Antibody Fv variants against a Vibrio carboxymuconolactone decarboxylase family protein

Target sequence: MSWKERELATIAALANMNGVNSQLQAHYLIAMKNGVTPTQLKNFIDVMREECGEHIALNAADVLNTVLN

Starting Fv: VH: QVQLLESGGKLVKPGGSLRLSCAASGFTISNSVIIWIRQAPGKGLEWISYIDLQIDLIIYADSLMGRFTISRDNAKNSLYLQMNSLRTEDTAVYYCARAELVIFPNGFPYRRIAHWGQGTLVTVSS VL: DIVMTQSPLSLPVTPGEPASISCRSSQSLVFQQGYNRFEWYLQKPGQSPQLLIYLASNRFSGVPDRFSGSGSGTDFTLKISRVEAEDAGVYYCMQFFERPFTFGGGTKVEIK

The site is mostly helical, spanning N21 to Q25 and K42 to L68, with loop residues M17 to G19 and N69 at its edges. Initially, CDR-H2 lies along K42, R49 and L58 to L68, and CDR-H3 meets D62 to T66. CDR-L1 reaches M17, N18 and H55, while CDR-L3 covers R49 to L58.

Numbering is sequential along each chain. Binder residues carry VH or VL, and unprefixed residues are the target's. All structures and binding changes here are computed predictions, not measurements. Each variant is built on, and compared with, the best design so far.

Variant 1. VH G107N, in CDR-H3, ranks far better and is carried forward. The glycine only grazes N21. Asparagine rests against N21, hydrogen-bonds to it through its own backbone, and also bonds to Q25. VL Q32 gains a bond to the G19 backbone, while VH I103 leaves T66. An amide can both donate and accept hydrogen bonds, which probably suits this amide-rich patch.

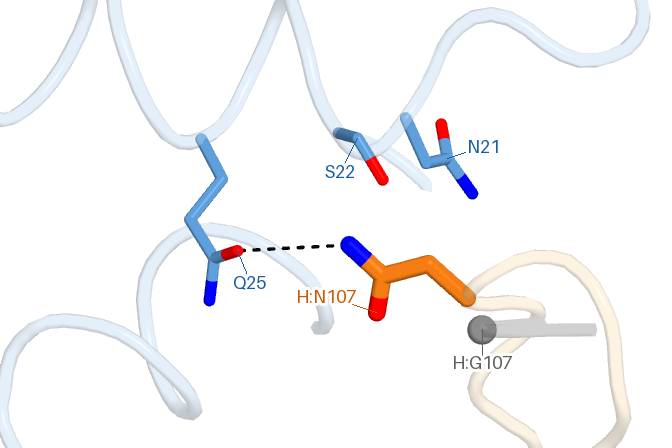
VH G107N beside N21, S22 and Q25, with the old side chain gray, the new one orange and target residues blue. Throughout, dashed lines are the polar contacts of just the one model drawn; the description keeps to bonds found in a majority of the models.

Variant 2. VL R37V in CDR-L1 and VL F97H in CDR-L3 together rank far worse. The arginine lies against L58, and the phenylalanine packs on H55 with a backbone-to-backbone hydrogen bond. The variant has no reliable pose. Valine's shorter reach or histidine's polarity could be responsible.

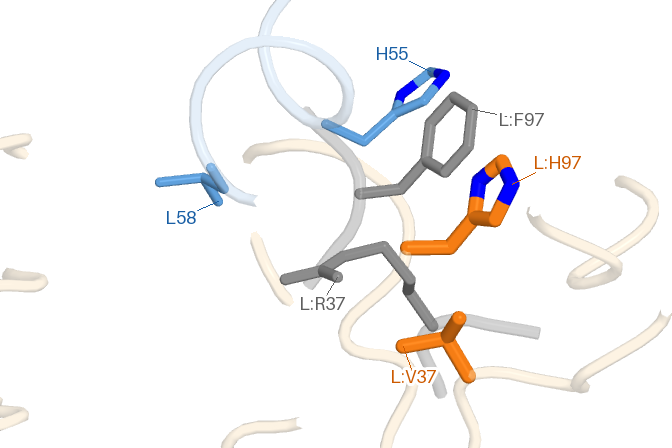
VL F97H and VL R37V with H55 and L58.

Variant 3. With VH I55D and VH I59V, both in CDR-H2, the design comes out far behind in the prediction. VH I55 contacts K42, A61 and L64, and VH I59 contacts R49. The variant cannot be placed with confidence. A charge beside nonpolar A61 and L64 is plausibly costly, but the shortening at VH 59 may matter too.

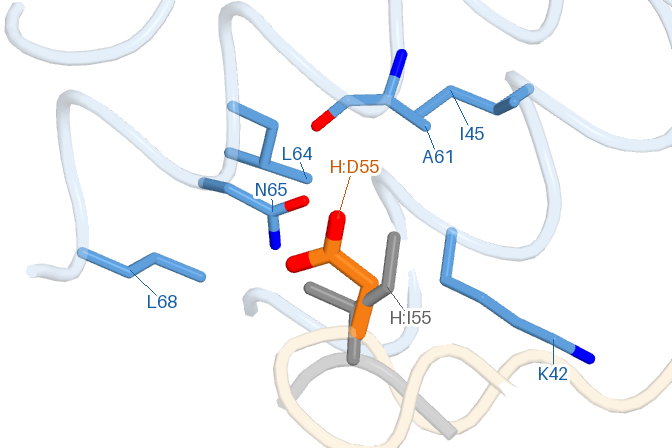
VH I55D, overlaid on the earlier design's pose, near K42, A61 and L64.

Variant 4. VH P109V, in CDR-H3, ranks worse. Proline packs on D62 and V63, whereas valine keeps only D62. VL Q32 loses its bond to G19, and new contacts from other CDR-H3 residues to S22, D62 and T66 do not compensate. The proline ring may both fit this helix face and hold the loop in shape.

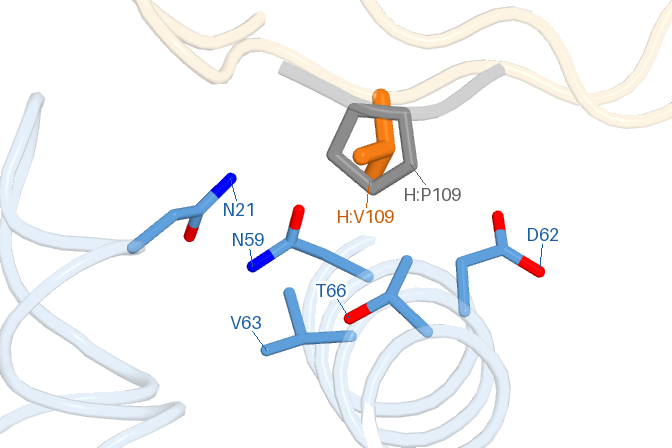
VH P109V beside D62, V63 and T66.

Variant 5. Combining VH P109Q with VL F97S puts the design far behind in the prediction. Flexible or small polar side chains replace the rings that sit on D62 and V63 and on H55. Lost packing is a reasonable guess, but with no trustworthy pose, neither mutation can be singled out.

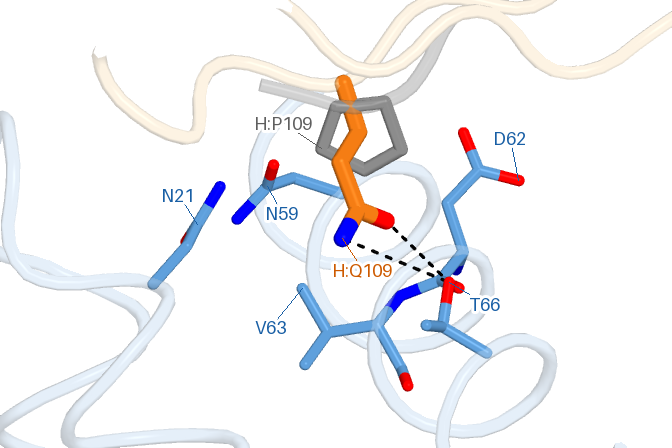
VH P109Q near D62, V63 and T66.

Variant 6. VH L101N, in CDR-H3, comes out behind in the prediction. Leucine leans on D62, while asparagine merely brushes T66. VH Q54 gains a bond to the N65 backbone and VL Q33 a contact with G19, without making up the difference. The amide finds no steady partner, so a nonpolar side chain may fit better here.

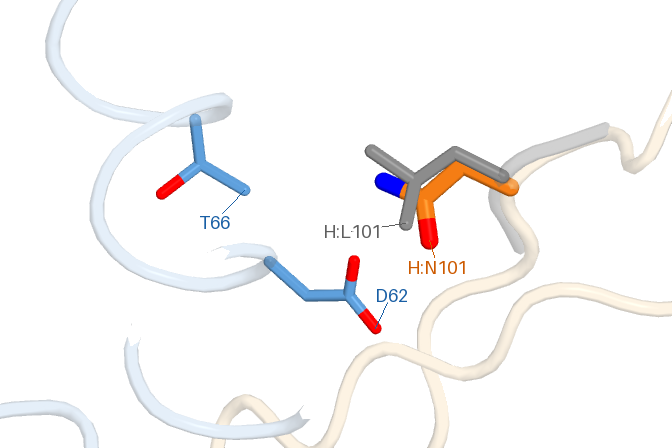
VH L101N with D62 and T66.

Variant 7. VH N107L ranks far worse. Leucine keeps the backbone hydrogen bond and the packing at N21, but can only rest against Q25, where asparagine makes a hydrogen bond. VH D52 also comes close to the like-charged D62. Since the two side chains are similar in size, the polar group appears to be what counts.

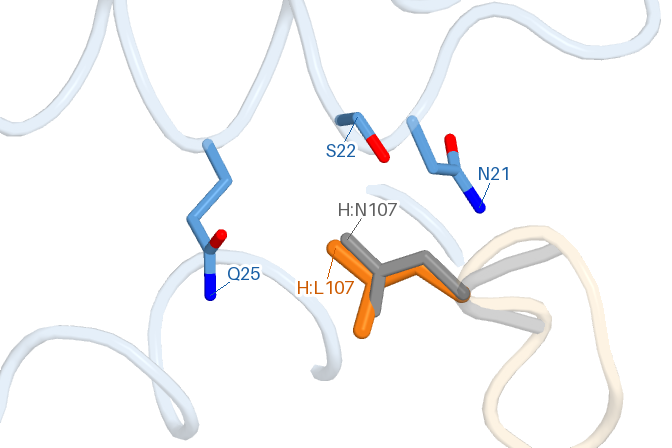
VH N107L beside N21, S22 and Q25.

Variant 8. VH L57T in CDR-H2, with VH F108L and VH R112P in CDR-H3, ranks better, and all three are kept. Threonine gives up leucine's packing on K42 and I45 and only skims K42, D46 and R49. VH 108 stays marginal, and VH 112 has no steady contact before or after.

Elsewhere, VH Q54 bonds to the N65 backbone, VH R111 packs on D62 and VL Q33 on G19. VH I55 leaves A61 and L64, and VL F31 leaves N59. Threonine may suit its charged surroundings, but these contacts do not show which mutation helps.

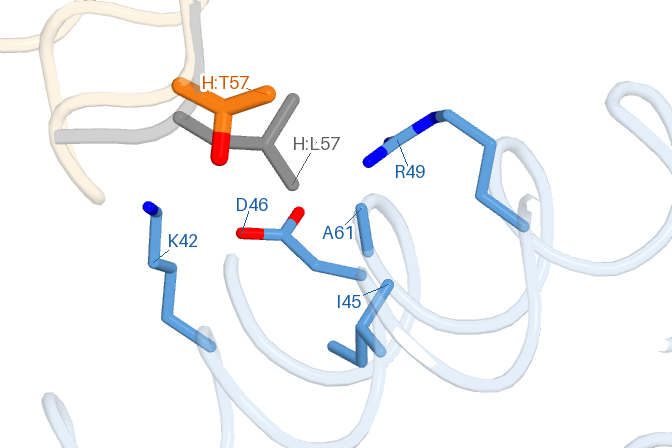
VH L57T near K42, I45, D46 and R49.

Variant 9. The combination of VH Q54H, VL Q32S and VL F101N ranks far worse. Beforehand, VH Q54 hydrogen-bonds to N69 and the N65 backbone, VL Q32 bonds to the backbone of M17 and G19, and VL F101 covers E54 and L58. No dependable pose emerges. Serine may be too short for the target loop and asparagine too polar for L58, though neither is tested alone.

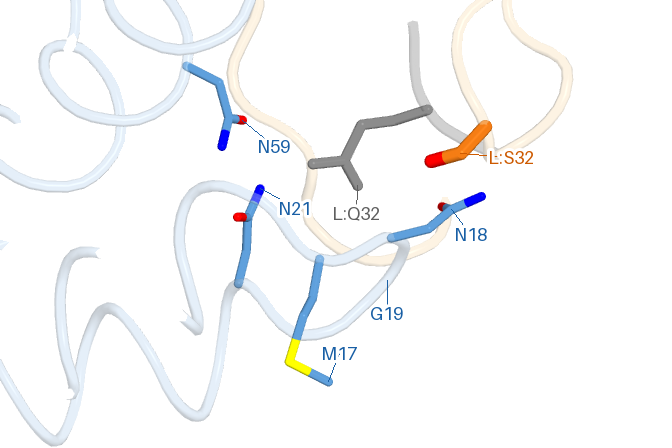
VL Q32S, overlaid on the earlier design's pose, near M17, N18 and G19.

Variant 10. VL F31I, in CDR-L1, comes out far behind in the prediction. Isoleucine still touches H55, but neighboring VL Q32 loses its bond to M17 and VL Q33 its contact with G19. Like charges also approach, VH D52 to D62 and VL E98 to E54. The aromatic ring may fit H55 in a way that positions the rest of CDR-L1.

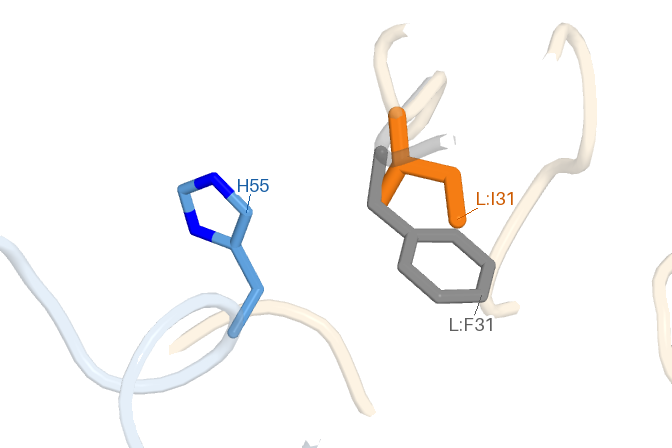
VL F31I against H55.

Variant 11. VL F31P ranks far worse. Contact with H55 again survives, yet VL Q32 loses its bonds to both M17 and G19, and VL Q33 no longer packs on G19. Two different nonpolar replacements disturb the same neighbors, which suggests that hydrophobicity alone cannot stand in for the phenyl ring.

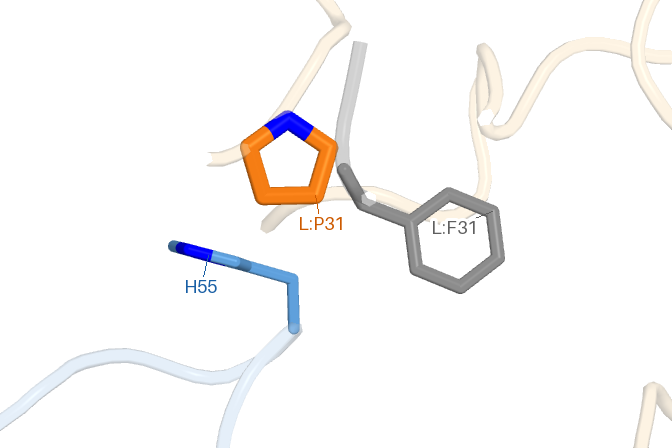
VL F31P against H55.

Variant 12. Together, VH D52S, VH N106M and VL F31T leave the design far behind in the prediction. The aspartate hydrogen-bonds to N65, the asparagine lightly touches N21, and the phenylalanine rests on H55. The new pose is too uncertain to read. Losing the ring might suffice, given variants 10 and 11, so little can be concluded about the VH mutations.

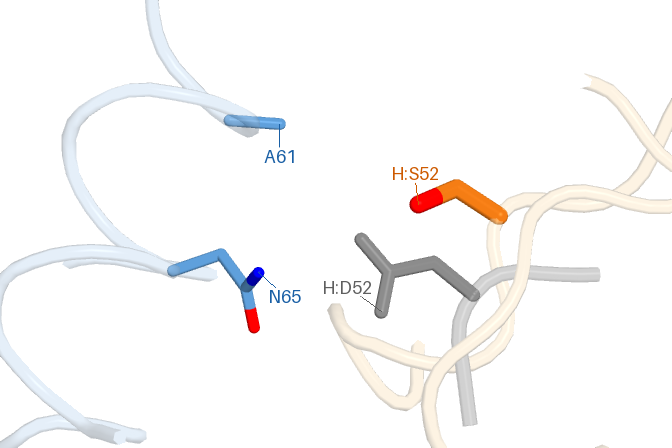
VH D52S near A61 and N65.

Variant 13. VH Q54R, in CDR-H2, ranks about the same and is not adopted. Glutamine's bonds to N69 and the N65 backbone give way to a bond to the L68 backbone, with arginine lying along N65 and L68. This end of the helix seems to accept either long hydrogen-bonding side chain.

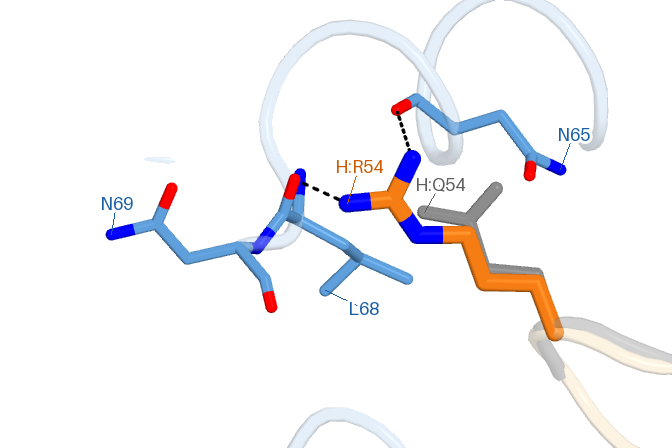
VH Q54R with N65, L68 and N69.

Variant 14. A variant carrying VH Q54N, VH T57L and VL E98G ranks worse. The shorter amide still touches N65 but loses glutamine's hydrogen bonds, and the restored leucine packs on K42 and R49. In CDR-L3, glycine gives up glutamate's bonds to H55 and the E54 backbone. VH L101 and VH R111 stop packing on D62, while VH I55 regains L64. Lost hydrogen bonds may outweigh the added packing, though the mutations cannot be separated.

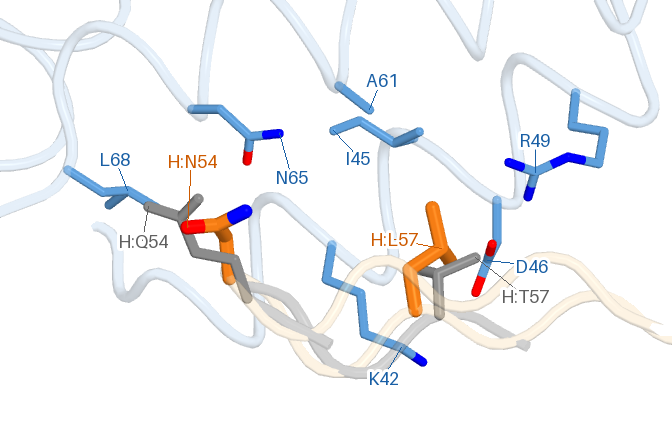
VH Q54N and VH T57L near K42, R49, N65 and L68.

Variant 15. VH I55W comes out behind in the prediction. Isoleucine packs only on K42 at this stage, whereas tryptophan spreads over P38, K42, L64 and L68 and hydrogen-bonds to N65. VH N107 gains a bond to the N21 backbone, but VH Q54 loses both its packing and its bond at N65. The bulky ring may crowd that neighbor, offsetting its own wider contact.

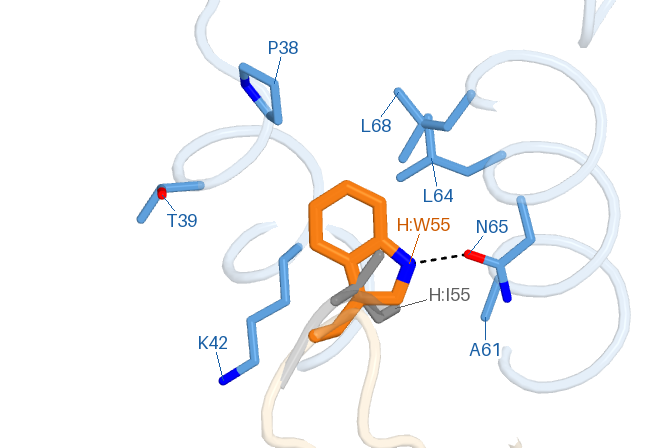
VH I55W among P38, K42, L64, N65 and L68.

Variant 16. VH D56S, in CDR-H2, leaves the ranking essentially level, and the aspartate stays. Both side chains make only glancing contact with K42, so the negative charge seems to contribute little.

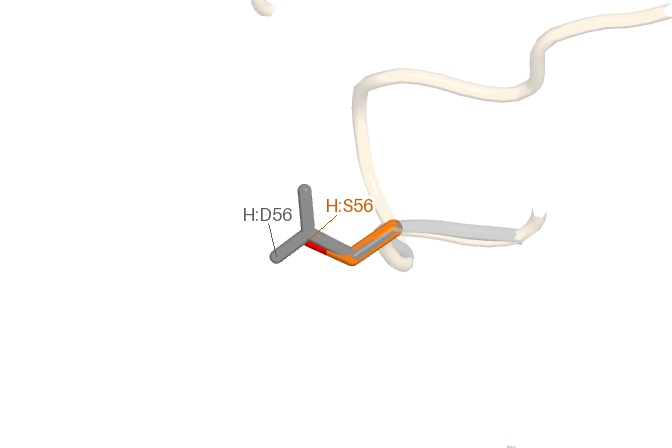
VH D56S, with no target residue close enough to be drawn.

Variant 17. VH I55L with VL F96L, in CDR-L3, comes out ahead in the prediction, and both are kept. Where isoleucine touches K42, leucine settles on A61, L64 and N65. VL 96 remains at the fringe of L58. VH Q54 loses its bond to the N65 backbone, and VH L101 its packing on D62. Leucine's shape plausibly fits the nonpolar helix face, but the gain belongs to the pair.

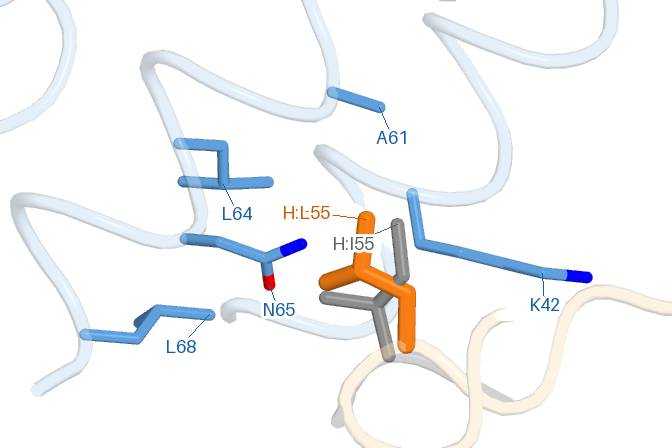
VH I55L near K42, A61, L64 and N65.

Variant 17 is the best design overall. It carries VH I55L, L57T, G107N, F108L and R112P plus VL F96L, ranks far better than the start, and has a confidently predicted interface.

Final Fv: VH: QVQLLESGGKLVKPGGSLRLSCAASGFTISNSVIIWIRQAPGKGLEWISYIDLQLDTIIYADSLMGRFTISRDNAKNSLYLQMNSLRTEDTAVYYCARAELVIFPNNLPYRPIAHWGQGTLVTVSS VL: DIVMTQSPLSLPVTPGEPASISCRSSQSLVFQQGYNRFEWYLQKPGQSPQLLIYLASNRFSGVPDRFSGSGSGTDFTLKISRVEAEDAGVYYCMQLFERPFTFGGGTKVEIK

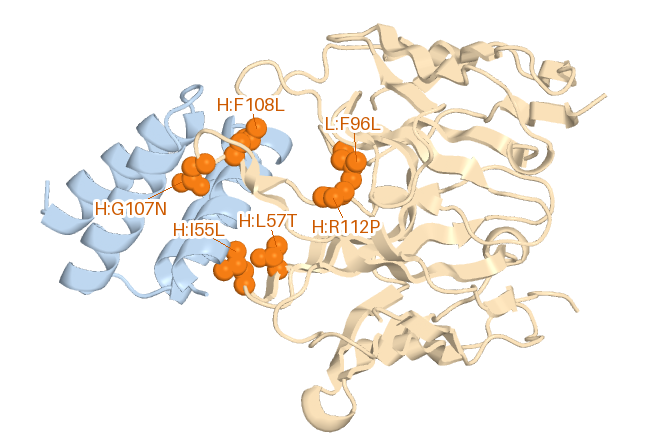
The final complex, with the target pale blue, the binder pale orange and side chains that differ from the start as orange spheres.

Against this target, the predictions most clearly favor asparagine at VH 107 for N21 and Q25, and phenylalanine at VL 31 for H55, apparently supporting VL Q32 and VL Q33 on the M17 to G19 loop. They also prefer proline at VH 109 over D62 and V63, leucine at VH 101, and a long polar side chain at VH 54. A medium-sized aliphatic residue at VH 55 appears to suit A61 and L64.

Other contacts persist without being tested singly. VH R111 forms a salt bridge with D62, as VL R99 does with E50 and E54. VH D52 bonds to N65, VH I59 rests on R49, VL F97 packs on H55, and VH Y50, VL R37 and VL F101 cover L58.

The predictions argue against glycine or leucine at VH 107, a nonaromatic residue at VL 31, valine at VH 109, asparagine at VH 101 and tryptophan at VH 55. Bringing acidic side chains nearer D62 or E54 also accompanies poorer rankings, though it is not shown to cause them.